A protein surface that mixes charged and nonpolar side chains poses two problems at once: a partner must cover the nonpolar groups and compensate any polar group it takes away from water. Here the surface consists of helices and a short strand on a nucleotidyltransferase domain-containing protein from Comamonas, and the binder is a nanobody. The structures are predictions, and every statement about binding is drawn from them, not from experiment.

Target sequence: MPSDLLESLRAVLRGFPSVRLAVLFDSTAQGRARADSDLDLAVDAGRALTAAQRLQLVRALAQKTGRAVDLVDLTDVGVPLLGQIARHGKRVVGSSADFGRLIHRSLIEEADFMPLRQRMLDERRRAWIGR

Starting nanobody: EVQLVESGGGLVQPGGSLRLSCVGSGRTGSIFLVGWYRQAPGQEPEFLARIFGEDPPLYADSVKGRFTISRDLAKSTVYLQMDYLKPEDTAVYYCNAEDEDSPDDAWGQGTQVTVSS

In silico complex, binder last:
């Protein structure tokens, strides 16, 4: 677990308070194929990042981490990338509710191809563990 | 502040089943996102499953249909039911919890699962 990386990212993001949610993720299919791979960070700043905001954020992240940065704007991301972020992403900044909203969005957008309907039927047929 | 303890690991034959438990203590009332990860030696941790609030769980494709995450809020416990285990499932399994208002995580120390004939 890259806790030193997470603290570095949080330190940078404190300088960008418009960012409401930031999620570290791995955009490759293997998830762990590159030892010094790009830093993949998804951010939501309430509205689309301007070019200046994007450059400032990318520059600050690259300077702090020493890694090339692949910055994703969550305001207009779709599947399959949205699904990867929801499944594999690690919340860096933002509330659990904001990340939960992203998870909900991923479930809804995947349902366009009937996977959610089947999952809902499966859930009704099997007991979810609880008391 | 939140402490997590995994248990239930062990040695099992291919095709077998195990149920892992992740017991939380401390300030668990604000925990809304709980997940399971595993790590084989020399590899990055692999996401397996997560539960957020009352939402349906999310699963990694590699374990969907074989693993089931669930929870018992009264016991502050999250479970990972692992069925049809394969040698490739051999790893140290960790649970992780995030609280509602802080992205800081709690991690357990891990429990070893070994699938071998």
């Amino acid at each position: 677990m890259p806790s030193d990386l997470l603290e570095s990212l949080r330190a940078v993001l404190r300088g960008f308070p418009s960012v409401r949610l930031a999620v570290l993720f791995d955009s490759t299919a293997q998830g762990r194929a590159r030892a010094d791979s790009d830093l993949d960070l998804a951010v939501d700043a309430g509205r689309a990042l301007t070019a200046a905001q994007r450059l400032q954020l990318v520059r600050a992240l690259a300077q702090k981490t020493g890694r090339a940065v692949d910055l994703v704007d969550l305001t207009d991301v779709g599947v399959p990338l949205l699904g990867q972020i929801a499944r594999h992403g690690k919340r860096v900044v933002g509330s659990s509710a904001d990340f939960g909203r992203l998870i909900h969005r991923s479930l809804i957008e995947e349902a366009d191809f009937m996977p959610l309907r089947q999952r809902m039927l499966d859930e009704r047929r099997r007991a979810w563990i609880g008391r | 502040e939140v402490q997590l303890v995994e248990s239930g690991g062990g040695l099992v034959q291919p095709g077998g089943s195990l149920r892992l438990s992740c017991v939380g203590s401390g300030r668990t009332g604000s925990i809304f996102l709980v997940g399971w990860y595993r790590q084989a030696p020399g590899q990055e941790p692999e996401f397996l499953a997560r539960i957020f609030g009352e939402d349906p769980p999310l699963y990694a494709d590699s374990v969907k249909g074989r693993f089931t995450i669930s929870r018992d809020l009264a016991k502050s416990t999250v479970y990972l039911q692992m069925d049809y285990l394969k040698p490739e499932d051999t790893a140290v399994y960790y649970c992780n919890a995030e609280d509602e208002d802080s992205p800081d995580d709690a991690w357990g120390q891990g429990t070893q699962v070994t699938v071998s004939s």

Numbering runs sequentially along each chain, not by an antibody scheme. Each round edits the parent, the best design so far, and is judged against it.

Round 1 makes R50S/P56S in CDR2, and predicted affinity decreases. In the parent, binder R50 hydrogen-bonds to the backbone of target G89 and lies against target F99, while binder P56 rests on target L107. Serines probably lack the reach to replace these contacts, and the variant finds no reliable binding mode.

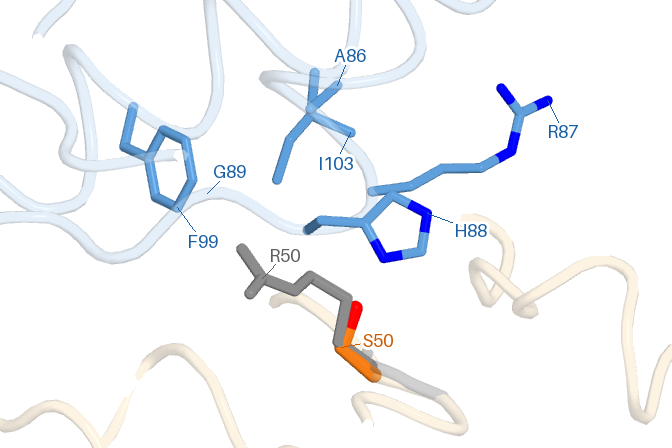
R50S on the parent's pose near target G89 and F99, with the old side chain gray, the new one orange and target residues blue. In every panel, a dashed line is a polar contact in that particular model; the description keeps to bonds found in a majority of the models.

With P56I/E98D, in CDR2 and CDR3, round 2 gives a much stronger modelled interaction and a new parent. The shorter D98 keeps the salt bridges to target K90 and R91, while I56 trades proline's packing on target L107 for glancing contacts along that helix. The pose shifts, bringing binder E100 against target S95 and S96, so the gain may reflect a better overall fit.

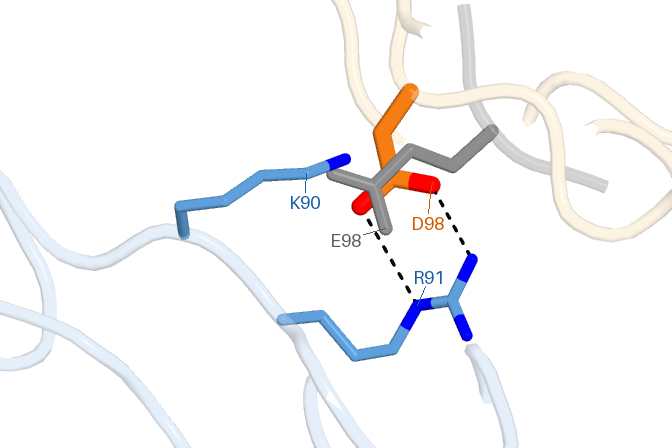
E98D beside target K90 and R91.

Round 3, F32A/P57A in CDR1 and CDR2, is predicted to be beneficial and is carried forward. Alanine only brushes target S96, where the phenylalanine packed, and position 57 still just grazes target L107. These contacts do not explain the gain.

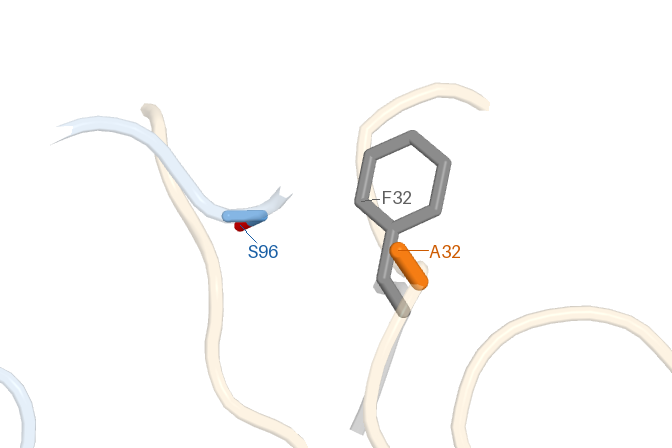
F32A beside target S96.

The CDR1 edits S30T/L33S in round 4 sharply decrease predicted affinity, and no dependable pose emerges. Binder S30 hardly meets the target, but L33 covers target F99 and I103. Placing a small polar group against this nonpolar patch is the likelier cause.

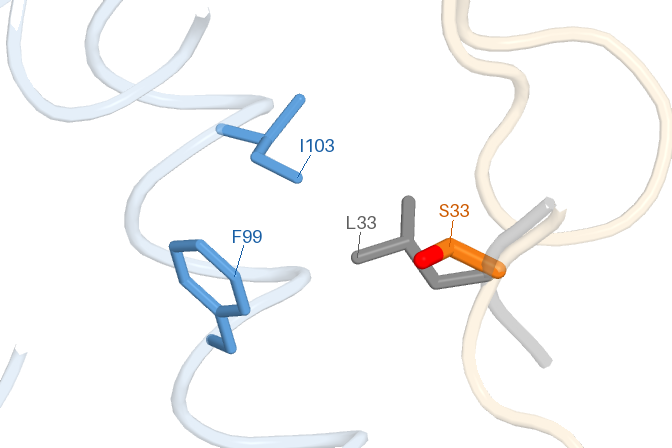
L33S on the parent's pose, near target F99 and I103.

Round 5 pairs L33I with E100D in CDR3 and is predicted to be neutral, so the parent stays. Isoleucine still covers target F99 and I103, and D100 adds a salt bridge to target R91 and hydrogen bonds to S96. Binder F52 loses its packing on that serine, which may offset the additions.

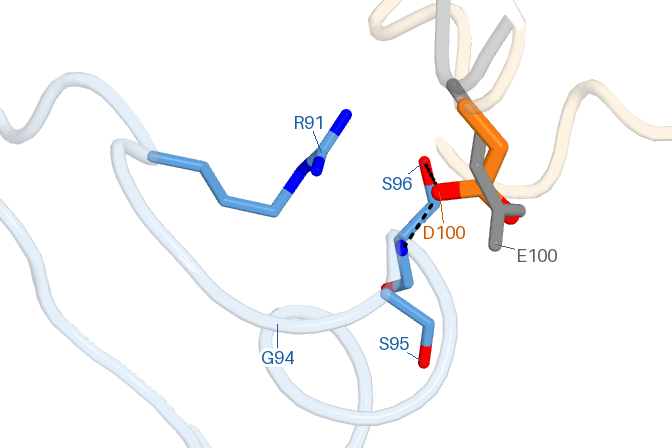
E100D beside target R91, S95 and S96.

In round 6, L58I/E100D leaves predicted affinity about level and is not kept. In CDR2, I58 retains leucine's packing on target R87, I103 and L107 but gives up A86. D100 forms the same polar links as before, and binder F52 again leaves target S96.

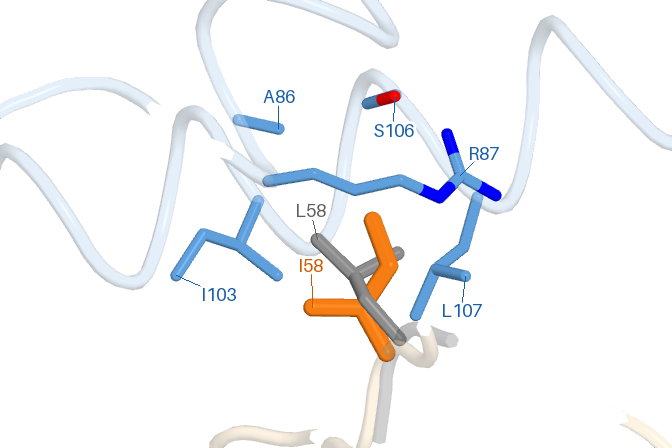
L58I among target A86, R87, I103 and L107.

The modelled interaction gets weaker with round 7's CDR3 edits, D98E/P103V. E98 keeps the salt bridge to target R91. Valine replaces the proline's backbone hydrogen bond to target R10 with one to K90, and packs on target L6 and R10. The pose shifts and binder D105 loses its packing on target K90, but the two edits cannot be separated here.

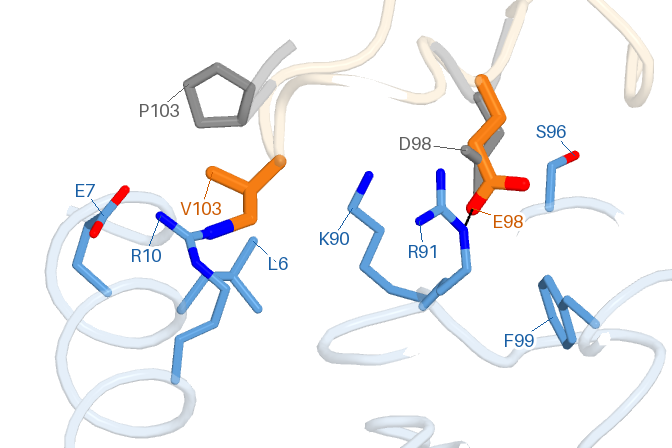
P103V and D98E with target L6, R10, K90 and R91.

Round 8 tries R50S/F52I in CDR2, which is predicted to be strongly deleterious. The parent's R50 hydrogen-bonds to the backbone of target A86 and G89, and its F52 lies on target S96 and G100, where small residues leave room for a flat ring. With both replaced, the complex has no convincing model.

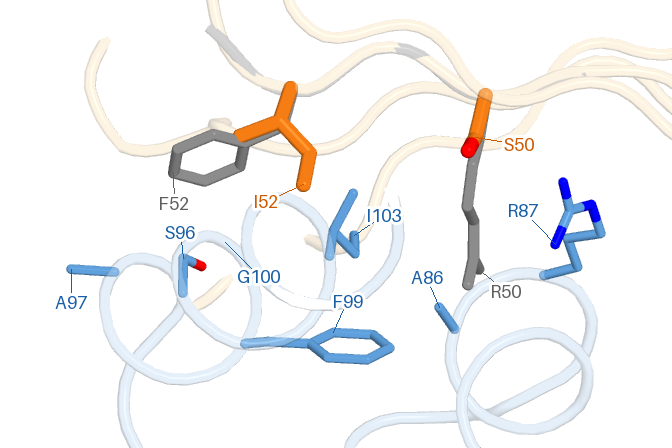
F52I and R50S on the parent's pose, near target A86, S96, F99 and G100.

Predicted affinity drops steeply in round 9, with E100Y/D104M in CDR3. Glutamate packed on target S95, whereas tyrosine only skims R91 and S96, and methionine loses the aspartate's faint contact with target S3. Removing two acids near a basic stretch of the target plausibly costs electrostatic attraction.

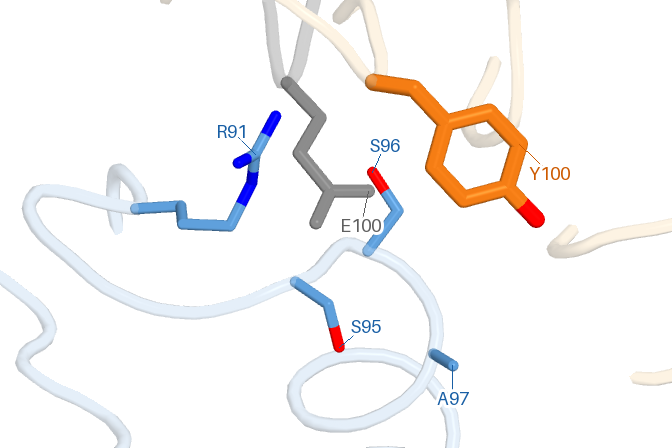
E100Y near target R91, S95 and S96.

R50K/D98S, in round 10, weakens the modelled interaction. Lysine hydrogen-bonds to the backbone of target A86 and R87, but loses arginine's contacts with G89 and F99. Serine gives up the salt bridge to target R91. Either loss could account for the decline.

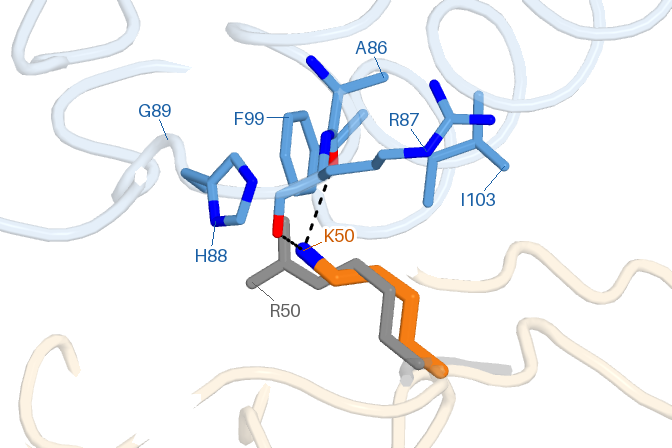
R50K near target A86, R87, G89 and F99.

Round 11 introduces R50W/L58Q, and predicted affinity decreases greatly, with no trustworthy pose. Tryptophan cannot reproduce arginine's multiple hydrogen bonds to the target backbone. Glutamine brings a polar amide where leucine covered target I103 and L107, so both edits are plausible liabilities.

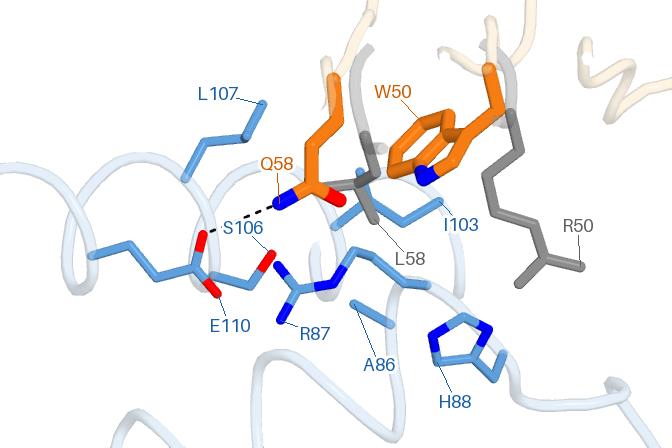
L58Q and R50W on the parent's pose, near target A86, R87, I103 and L107.

Swapping the acids with D98E/E100D in round 12 is predicted to be deleterious. E98 still pairs with target R91 and D100 hydrogen-bonds to target S96, but binder F47, F52 and D105 each lose a packing contact. Since E100D appears in two neutral pairs and D98E in two unfavorable ones, the longer acid at position 98 is the likelier fault.

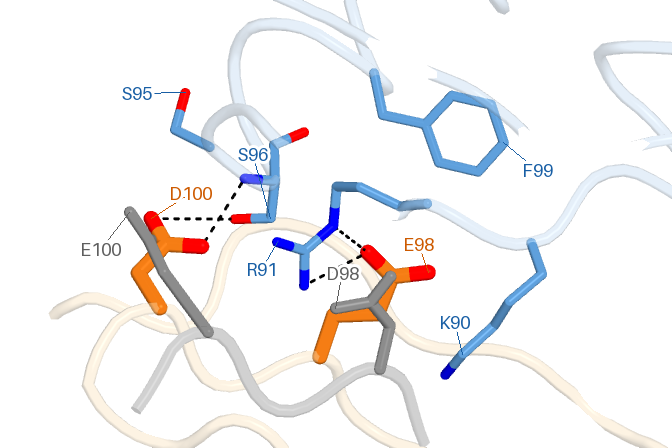
E100D and D98E beside target K90, R91, S95 and S96.

Round 13 combines L33I/L58I, and the modelled interaction gets stronger, making this the parent. I33 packs on target F99 and I58 on target R87, I103 and L107, each making fewer contacts than its leucine did. Nearby, binder R50 gains packing on target I103 and binder D98 a hydrogen bond to target S96. Each isoleucine was part of a neutral pair with E100D, so the benefit may require both, or the retention of E100.

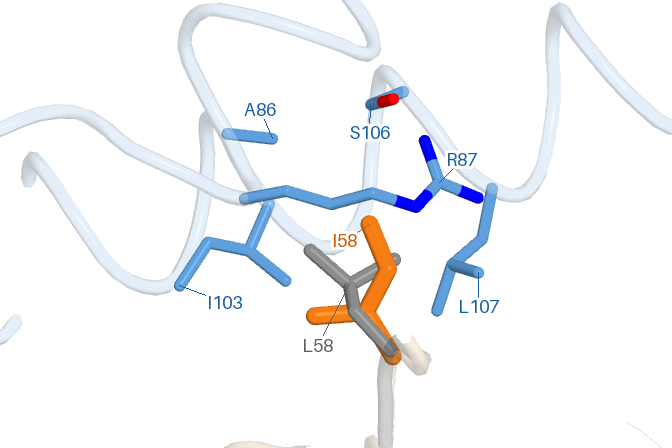
L58I with target A86, R87, I103 and L107.

Predicted affinity increases with G29F/P103V in round 14, and both edits are kept. Position 29, in CDR1, makes no lasting target contact before or after. V103 packs on target L6 and E7 and again moves the backbone hydrogen bond from target R10 to K90, while binder E100 gains a hydrogen bond to target S96. Valine's earlier setback may therefore have come from its partner, D98E, although the parent also differs.

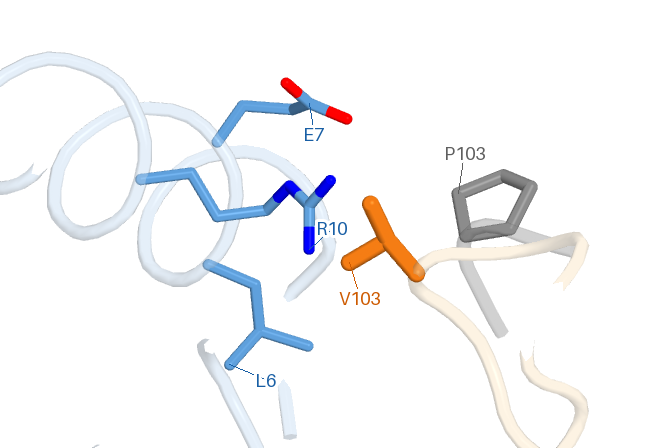
P103V beside target L6, E7 and R10.

Round 15, I31T/D99P in CDR1 and CDR3, brings no clear change in predicted affinity, and the parent stands. Both positions go from marginal contact to backbone hydrogen bonds, T31 with target S96 and P99 with target R91. Lost packing by binder I33 and D105 may cancel that benefit.

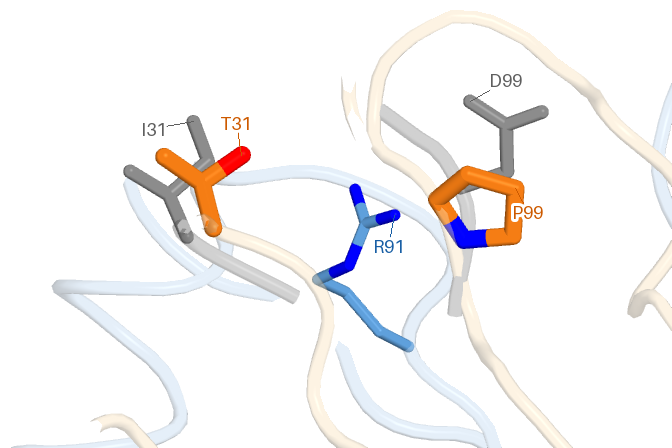
I31T and D99P, with target R91.

Y59M/E100F makes the modelled interaction far weaker in round 16. In CDR2, M59 preserves the backbone hydrogen bond to target R87. F100 packs on target R91 and G94 but forfeits glutamate's hydrogen bonds to S96, and binder V103 loses its bond to target K90. Together with round 9, this suggests that an aromatic ring suits this polar spot poorly.

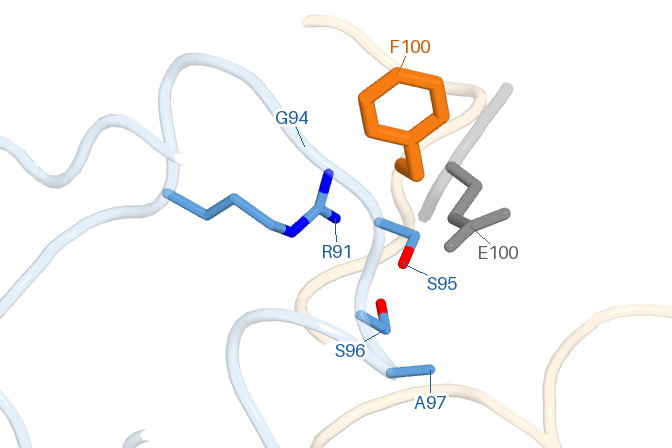
E100F near target R91, G94, S95 and S96.

The best design is the one from round 14, carrying G29F/F32A/L33I/P56I/P57A/L58I/E98D/P103V. Its interface is modelled with confidence, and its predicted affinity is far above that of the starting nanobody.

Final nanobody: EVQLVESGGGLVQPGGSLRLSCVGSGRTFSIAIVGWYRQAPGQEPEFLARIFGEDIAIYADSVKGRFTISRDLAKSTVYLQMDYLKPEDTAVYYCNADDEDSVDDAWGQGTQVTVSS

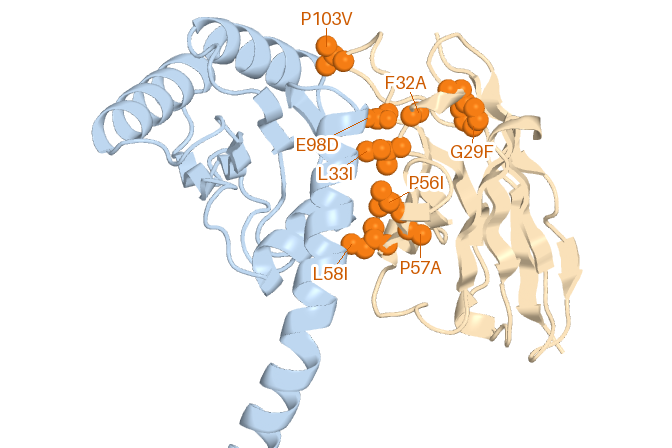
The final complex, with the target pale blue, the binder pale orange and side chains that differ from the start as orange spheres.

The predictions favor nonpolar cover for the target helix bearing F99, G100, I103 and L107, supplied by isoleucines at binder positions 33, 56 and 58 and the ring of F52. They favor arginine at binder position 50, which reaches the backbone of target A86 and G89 while packing on that helix. Binder F47 and the backbone of Y59 hold target R87.

Along the target's basic strand and the adjoining serines, the models prefer acids in CDR3: a short aspartate at 98 for target R91, D105 for target K90, and glutamate or aspartate at 100 for target S96. Valine at binder position 103 can extend the packing to target L6 and E7.

The changes to avoid are polar side chains at binder positions 33 and 58, replacement of R50, lengthening or neutralizing D98, and aromatics at 100. Because every round changes two residues, these preferences are inferences from pairs, firmest where the same pattern recurs.